User: What surface does this nanobody cover on its target, a bacterial glutaredoxin 1?

Target: MIKVYESNYCPYCIRAKDYLDLLGIEYESVNIQKDAEARDFFIQGGYRTVPQMFVNDKLLCKDGSDGLVRMTKEEIQNKMLELSKT

Starting nanobody: EVQLVESGGGVVQPGRSLRLSCAASGFTISSYNMHWVRQAPGKGLEWIGNIYVGGFTLYNPSLKSLVTISRDDSTNTLYLQMNSLRAEDTAIYYCARGAKGYTLRFRKYFDYWGKGTLVTVSS

This is the structural model for those sequences.
């Protein structure tokens, strides 16, 4: 399951979610302005911009929504499988 | 009165490029997510892409290498640049007004549409 870290009034966050919807890929979103634990994870991980997408607490792609929209559906699904392995 | 008027359609040879325009009136184009949609003969509507209020874009993955959407806020005009046109790109092309501002998620919500401009790609 992809987890999208987002904030309020975030156009790039909207684009990332729109892209996943366009591809038919499920995700859950976490708002770092509303969830203190998510904010702590985000900040402690050194991330400074939204959105950031994770699978199994591992980064799905570099460059946030720009990186995401450069990936094909197959590339995203393959990366999700890779990151889900123990 | 909100109006969207597309122009720039016509007959064009395969491999050529074409730029369509959408003149907007009755609202400020930069305050809305704006979309291009097309309908080929005998087919349903196909979403081409959008430009968000912030000025960045998202494209249909099957078309992303062929199209560019831009906006000129000073003339209140939306553009669709199409390159390397193919016969399957023959369609009526519409511009459509989507969500206002940054607060709406549903990019496929279109409250106003143009009447369309026909592009025919024929040798």
């Amino acid at each position: 399951m992809i987890k999208v870290y987002e904030s309020n009034y975030c156009p790039y966050c909207i684009r990332a979610k729109d892209y996943l919807d366009l591809l038919g890929i499920e995700y859950e979103s976490v708002n770092i302005q509303k969830d203190a634990e998510a904010r702590d994870f985000f900040i402690q991980g050194g991330y400074r911009t939204v959105p950031q997408m994770f699978v199994n607490d591992k980064l799905l792609c570099k460059d946030g929504s720009d990186g995401l929209v450069r990936m094909t559906k197959e590339e995203i699904q393959n990366k999700m499988l890779e990151l889900s392995k123990t | 009165e909100v109006q969207l008027v597309e122009s720039g359609g016509g007959v064009v040879q395969p491999g050529r490029s074409l730029r369509l325009s959408c003149a907007a009136s009755g609202f400020t184009i930069s305050s809305y997510n704006m979309h291009w949609v097309r309908q080929a003969p005998g087919k349903g509507l196909e979403w081409i892409g959008n430009i968000y209020v912030g000025g960045f874009t998202l494209y249909n993955p099957s078309l992303k290498s062929l199209v560019t959407i831009s906006r000129d806020d000073s003339t209140n005009t939306l553009y669709l640049q199409m390159n390397s046109l193919r016969a399957e790109d023959t369609a009526i092309y519409y511009c459509a007004r989507g969500a206002k501002g940054y607060t709406l998620r549903f990019r496929k919500y279109f409250d106003y549409w143009g009447k369309g401009t026909l592009v025919t790609v024929s040798s």

Model: It covers a mostly helical patch from target Pro11 to Leu22, along with nearby Tyr9, Tyr27 and Val69. The binder's CDR2 loop gathers around target Arg15, its CDR3 loop reaches from target Tyr9 to Leu22, and its framework Trp47 also rests on Leu22. Numbering is sequential along each chain, not by an antibody scheme. All structures and binding effects here are computed estimates, not measurements.

User: In the first round, does L58R leave the binder's affinity intact?

Model: No, predicted affinity drops sharply. Binder Leu58, in CDR2, nestles among target Arg15, Asp18, Tyr19 and Val69, while the arginine variant has no reliable placement. A long, charged side chain probably fits poorly where a compact hydrocarbon sits. The starting design remains the parent, the best design so far.

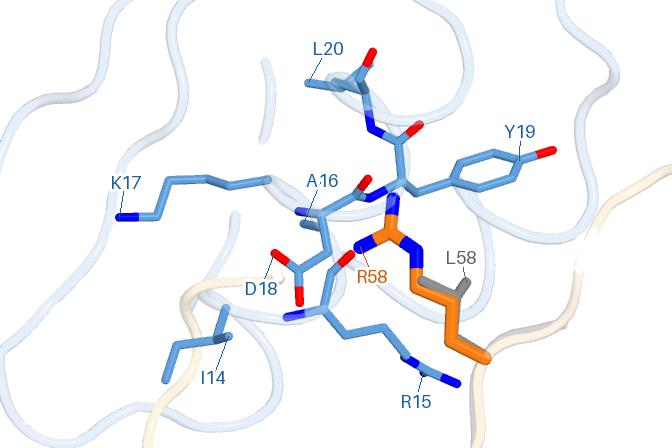
L58R overlaid on the parent's pose near target Arg15, Asp18 and Tyr19, with the old side chain gray, the new one orange and target residues blue. In every panel, a dashed line is a polar contact in that particular model; only those that persist from model to model count as bonds in the text.

User: Does L58Y make the binder stickier?

Model: No, it is predicted to be far less sticky. Leucine's contacts give way to an uncertain pose even though tyrosine is uncharged, which suggests that size or shape matters at this site. Binder Leu58 stays.

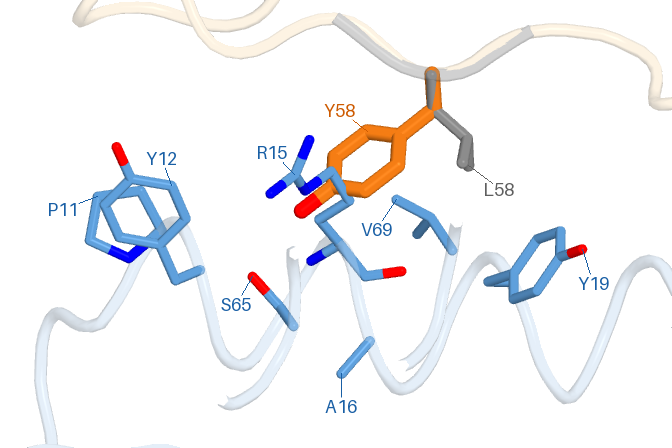
L58Y overlaid on the parent's pose near target Arg15, Tyr19 and Val69.

User: Tell me whether Y59L improves affinity.

Model: No, predicted affinity is about steady. Binder Tyr59, in CDR2, only grazes target Leu22, and leucine makes no lasting contact, so there seems little to gain or lose. The parent keeps its tyrosine.

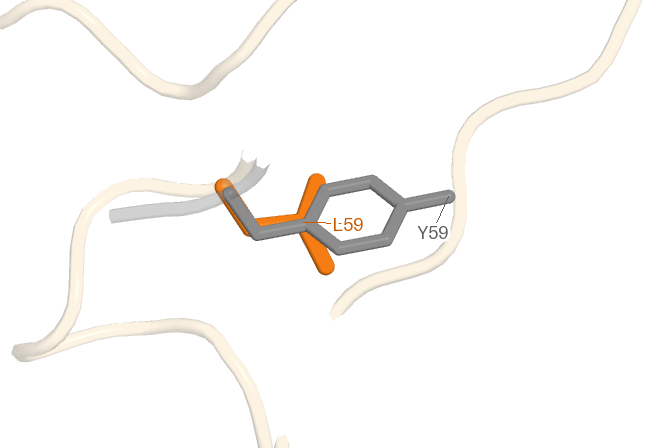
Y59L, with no target residue near enough to draw.

User: Is F56I an upgrade?

Model: Yes, a predicted upgrade, and it becomes the parent. At this CDR2 position, isoleucine meets the same target residues as phenylalanine: Pro11, Tyr12 and Arg15. Elsewhere, binder Tyr52 gains contact with target Ile14. Binder Arg105 loses its salt bridge to target Asp21, but also leaves the like-charged target Lys17. The smaller, branched side chain may let the loops settle more comfortably.

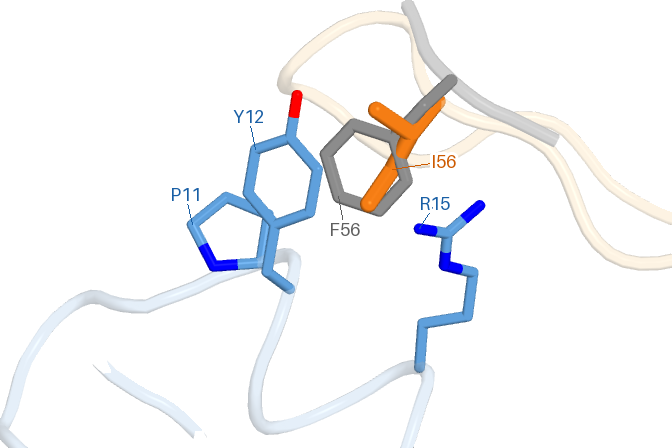
F56I beside target Pro11, Tyr12 and Arg15.

User: Hypothetically, would I56G make binding worse or better?

Model: Much worse, by prediction. Glycine has no side chain to replace isoleucine against target Pro11, Tyr12 and Arg15, and no dependable pose emerges. Lost hydrophobic contact and a floppier loop are both plausible causes. Binder Ile56 stays.

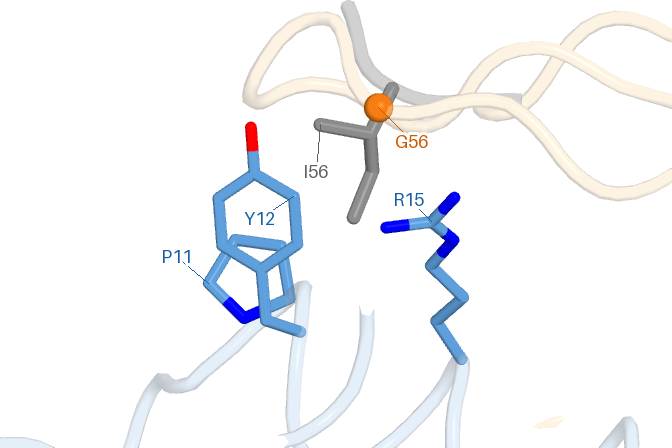
I56G beside target Pro11, Tyr12 and Arg15.

User: Does the R107L variant bind less or more avidly than the parent?

Model: Far less avidly in the prediction, so the swap is dropped. Binder Arg107, in CDR3, has no consistent target contact in this parent, yet the leucine variant cannot be placed with confidence. The contacts don't explain this loss.

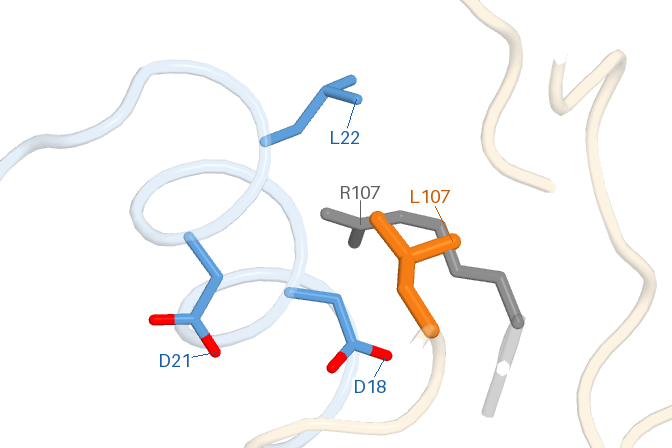
R107L near target Asp18, Asp21 and Leu22.

User: Do Y52Q and T103Y together leave affinity intact?

Model: No, predicted affinity falls steeply, and neither is kept. Binder Tyr52, in CDR2, lies against target Ile14 and Arg15 and hydrogen-bonds to Asp18, while binder Thr103, in CDR3, just brushes Ile14. The variant has no convincing pose. Losing the well-connected ring is a plausible cause, but this round cannot separate the swaps.

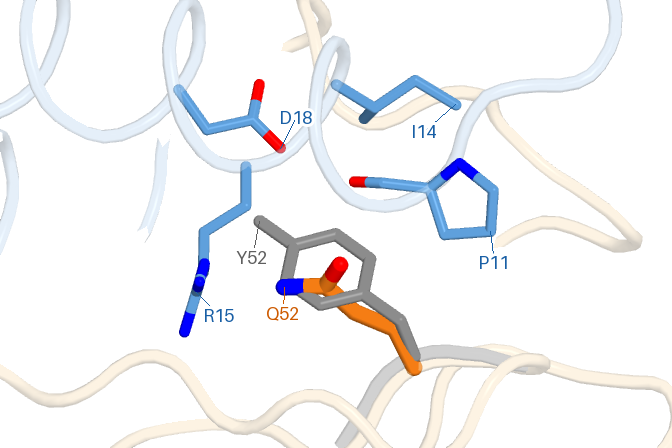
Y52Q overlaid on the parent's pose near target Ile14, Arg15 and Asp18.

User: Does L58K with F106N make the binder stickier?

Model: No, it is modelled as far less sticky, and the parent stands. Binder Leu58 touches target Arg15, Asp18, Tyr19 and Leu22 in this parent, and CDR3's Phe106 rests on Asp18. With both replaced, the pose is unresolved. Lysine may disturb the leucine's site as the earlier replacements seem to, though the blame cannot be assigned to it alone.

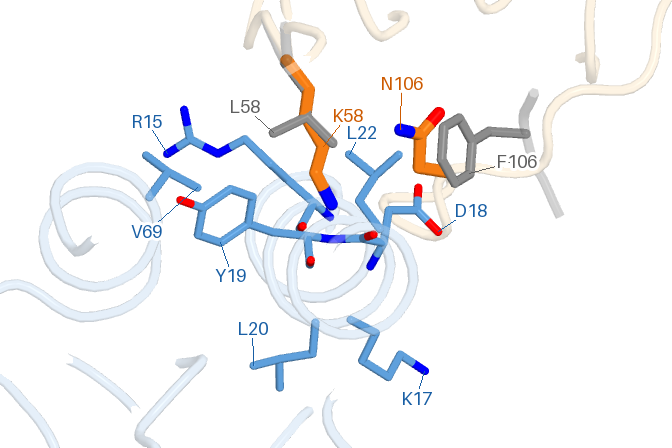
L58K and F106N overlaid on the parent's pose near target Arg15, Asp18, Tyr19 and Leu22.

User: Tell me whether R105G improves affinity.

Model: Yes, predicted affinity improves, making this the new parent. Binder Arg105, in CDR3, no longer holds a stable target contact, whereas glycine forms a backbone hydrogen bond to target Asp18. Binder Tyr102 also gains contact with target Ile14. Glycine's small size and backbone freedom probably let the loop approach the helix more closely.

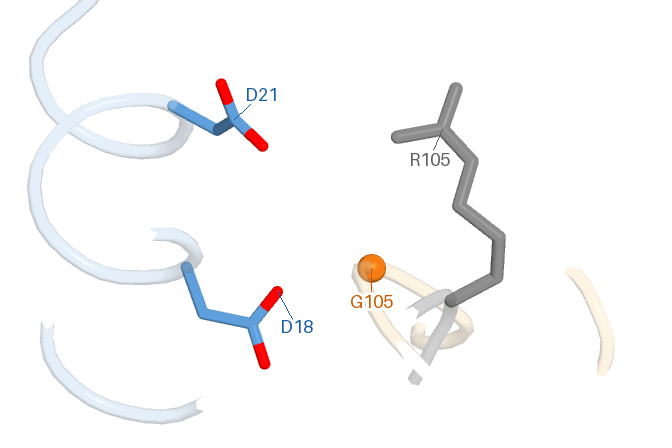
R105G near target Asp18 and Asp21.

User: Is T103L an upgrade?

Model: No, a predicted downgrade, so binder Thr103 stays. Either side chain only skims target Ile14, but with leucine, binder Leu104 loses contact with target Lys17 and binder Gly105 loses its bond to Asp18. Threonine may help shape the loop so that its neighbours reach the target.

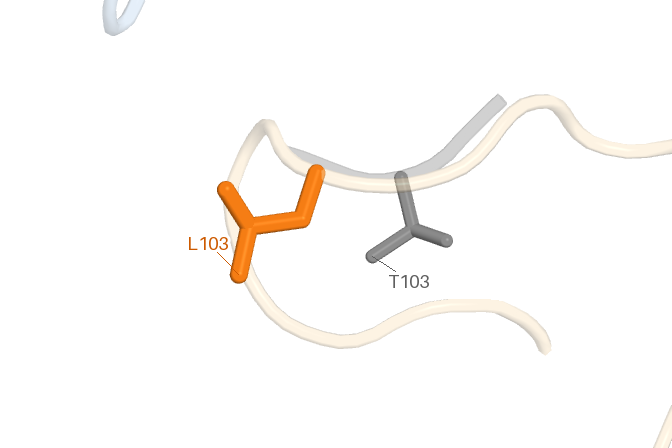
T103L, with no target residue near enough to draw.

User: Would Y102S make binding worse or better?

Model: Worse, as modelled. Binder Tyr102, in CDR3, spreads over target Tyr9, Cys10, Pro11 and Ile14, and serine holds none of them. The links from binder Leu104 to target Lys17 and from Gly105 to Asp18 also disappear. The broad ring seems to cover this patch and steady the loop, and the parent keeps it.

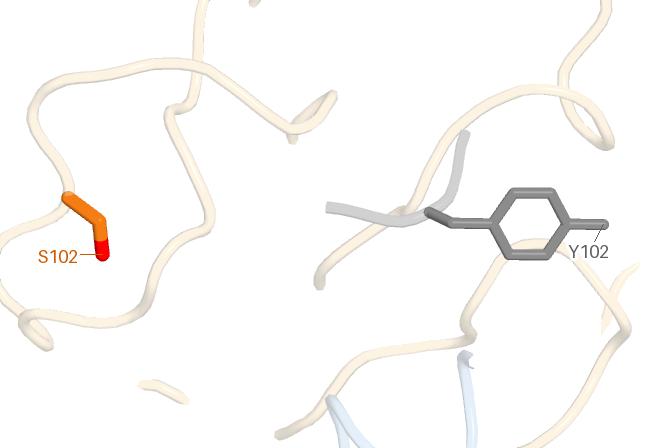
Y102S, with the parent overlaid on the variant's pose and no target residue near enough to draw.

User: Does the L58W variant bind less or more avidly than the parent?

Model: Far less avidly, by prediction. Leucine fits among target Arg15, Asp18, Tyr19 and Val69, but the tryptophan variant finds no trustworthy pose. Hydrophobic character alone appears insufficient, with the large ring probably crowding the helix. Binder Leu58 stays.

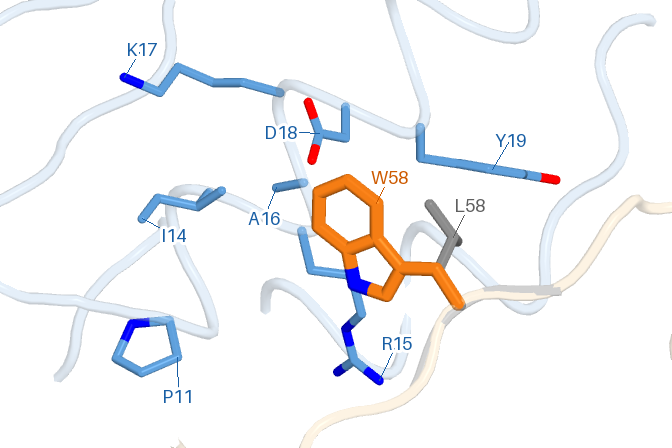
L58W overlaid on the parent's pose near target Arg15, Asp18 and Tyr19.

User: Do T57Q and F106N together leave affinity intact?

Model: Predicted affinity actually increases, and both enter the parent. In CDR2, Gln57 keeps threonine's backbone hydrogen bond to target Arg15. Binder Asn106 lightly touches target Asp18, where Phe106 by now has no regular contact, and binder Arg107 gains contact with target Leu22. Neither swap can take sole credit. Still, F106N is tolerated here, which points toward L58K as the trouble in its earlier pairing.

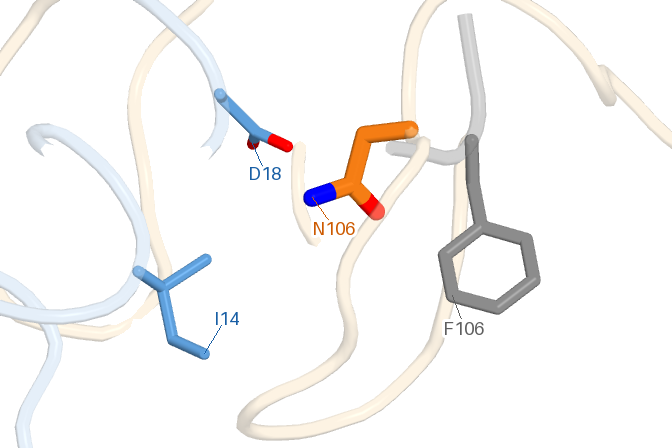
F106N near target Ile14 and Asp18.

User: Does I56Y with R107L make the binder stickier?

Model: No, it is expected to be far less sticky, and both are discarded. Binder Ile56 sits on target Pro11, Tyr12 and Arg15, while binder Arg107 now forms a salt bridge with target Asp21 and leans on Leu22. The variant has no reliable placement. Tyrosine may be too bulky, and leucine cannot pair with a negative charge. R107L is already damaging alone in an earlier parent, so the share due to I56Y is unclear.

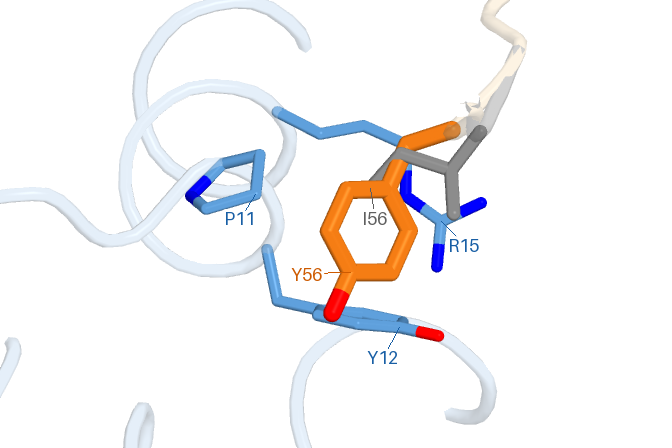
I56Y overlaid on the parent's pose near target Pro11, Tyr12 and Arg15.

User: Tell me whether L104Y improves affinity.

Model: No, computed affinity is about steady, so the parent is unchanged. Binder Leu104, in CDR3, contacts target Ile14 and Lys17. Tyrosine instead lies against Lys17, Asp21 and Tyr27, hydrogen-bonding to the latter two, while binder Arg107 loses its salt bridge to Asp21. The gains and losses may simply cancel.

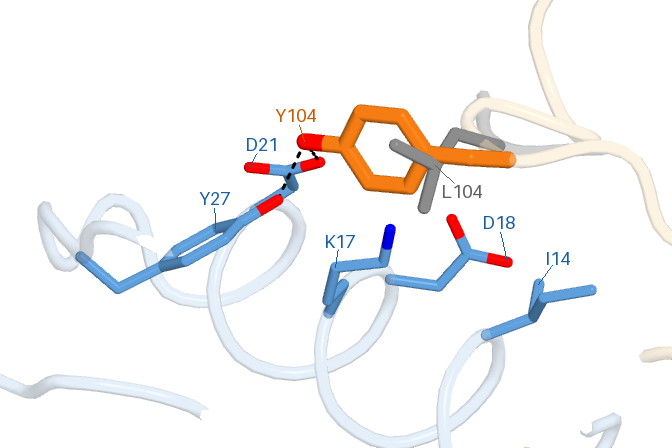
L104Y near target Ile14, Lys17, Asp21 and Tyr27.

User: Is Y52F with L104Y an upgrade?

Model: No, a large predicted downgrade, and neither is kept. In the parent, binder Tyr52 touches target Ile14 and Arg15 and bonds to Asp18, while binder Leu104 meets Ile14 and Lys17. The variant's pose is uncertain. Since L104Y alone is roughly neutral, suspicion falls on Y52F, which removes the hydroxyl available to Asp18, although the swaps could also interact.

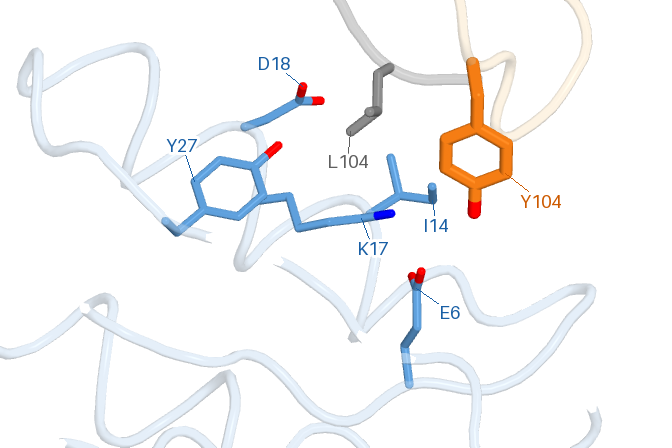
L104Y overlaid on the parent's pose near target Ile14, Lys17, Asp18 and Tyr27.

User: Hypothetically, would Y102H make binding worse or better?

Model: Worse in the prediction, so binder Tyr102 stays. Histidine retains the contacts with target Tyr9 and Pro11 but loses Ile14. Binder Lys64 gains a hydrogen bond to the backbone of target Val69, while binder Arg107 loses its salt bridge to Asp21. The smaller, more polar ring probably covers this patch less well.

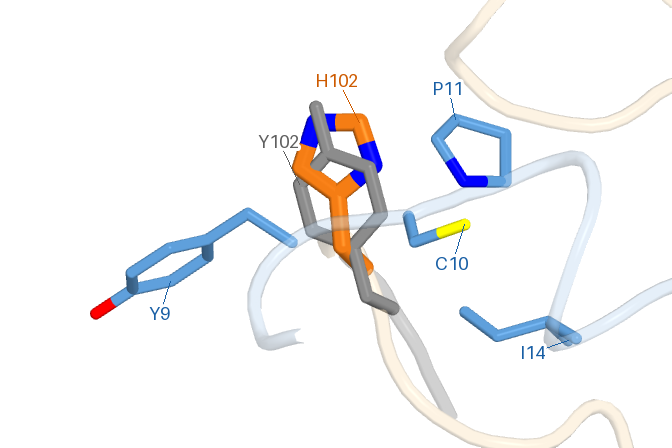
Y102H beside target Tyr9, Cys10, Pro11 and Ile14.

User: Which design comes out best overall?

Model: The one carrying F56I, T57Q, R105G and F106N. Its predicted binding is far better than the starting design's, with moderate confidence in the modelled interface.

Final nanobody: EVQLVESGGGVVQPGRSLRLSCAASGFTISSYNMHWVRQAPGKGLEWIGNIYVGGIQLYNPSLKSLVTISRDDSTNTLYLQMNSLRAEDTAIYYCARGAKGYTLGNRKYFDYWGKGTLVTVSS

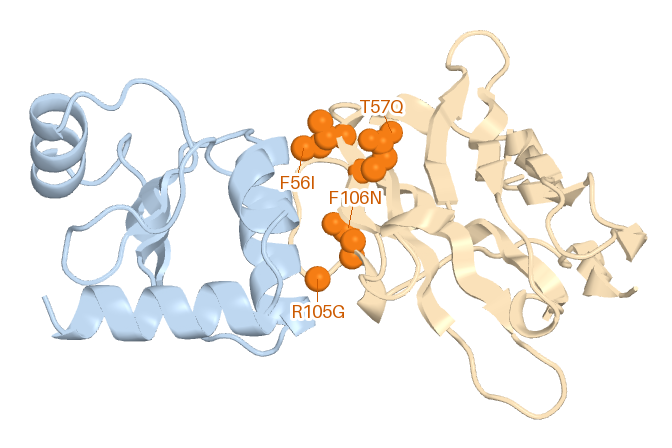
The whole final complex, with the target pale blue, the binder pale orange and side chains that differ from the start as orange spheres.

User: What does this target want from a binder?

Model: The predictions favor a close CDR2 fit around target Arg15 and Asp18. That means compact hydrophobic side chains at binder Ile56 and Leu58, a ring with a hydroxyl at Tyr52, and a backbone hydrogen bond from position 57, which either threonine or glutamine supplies.

In CDR3, they favor the broad ring of Tyr102 over target Tyr9, Pro11 and Ile14, and Thr103, apparently for loop shape. Binder Gly105 brings its backbone to target Asp18, and binder Arg107 offers a positive charge to target Asp21. Binder position 104 accepts leucine or tyrosine against target Lys17, while Gln57 and Asn106 are supported only as a pair. Framework Trp47 and Pro61 complete the cover over target Leu22.

On the binder, the predictions argue against charged or aromatic replacements for Leu58, glycine at 56, smaller polar residues at 102, leucine at 103 or 107, and probably any loss of the Tyr52 hydroxyl. They also favor judging each swap across the whole interface, since a new hydrogen bond can come at the cost of a neighbour's contact.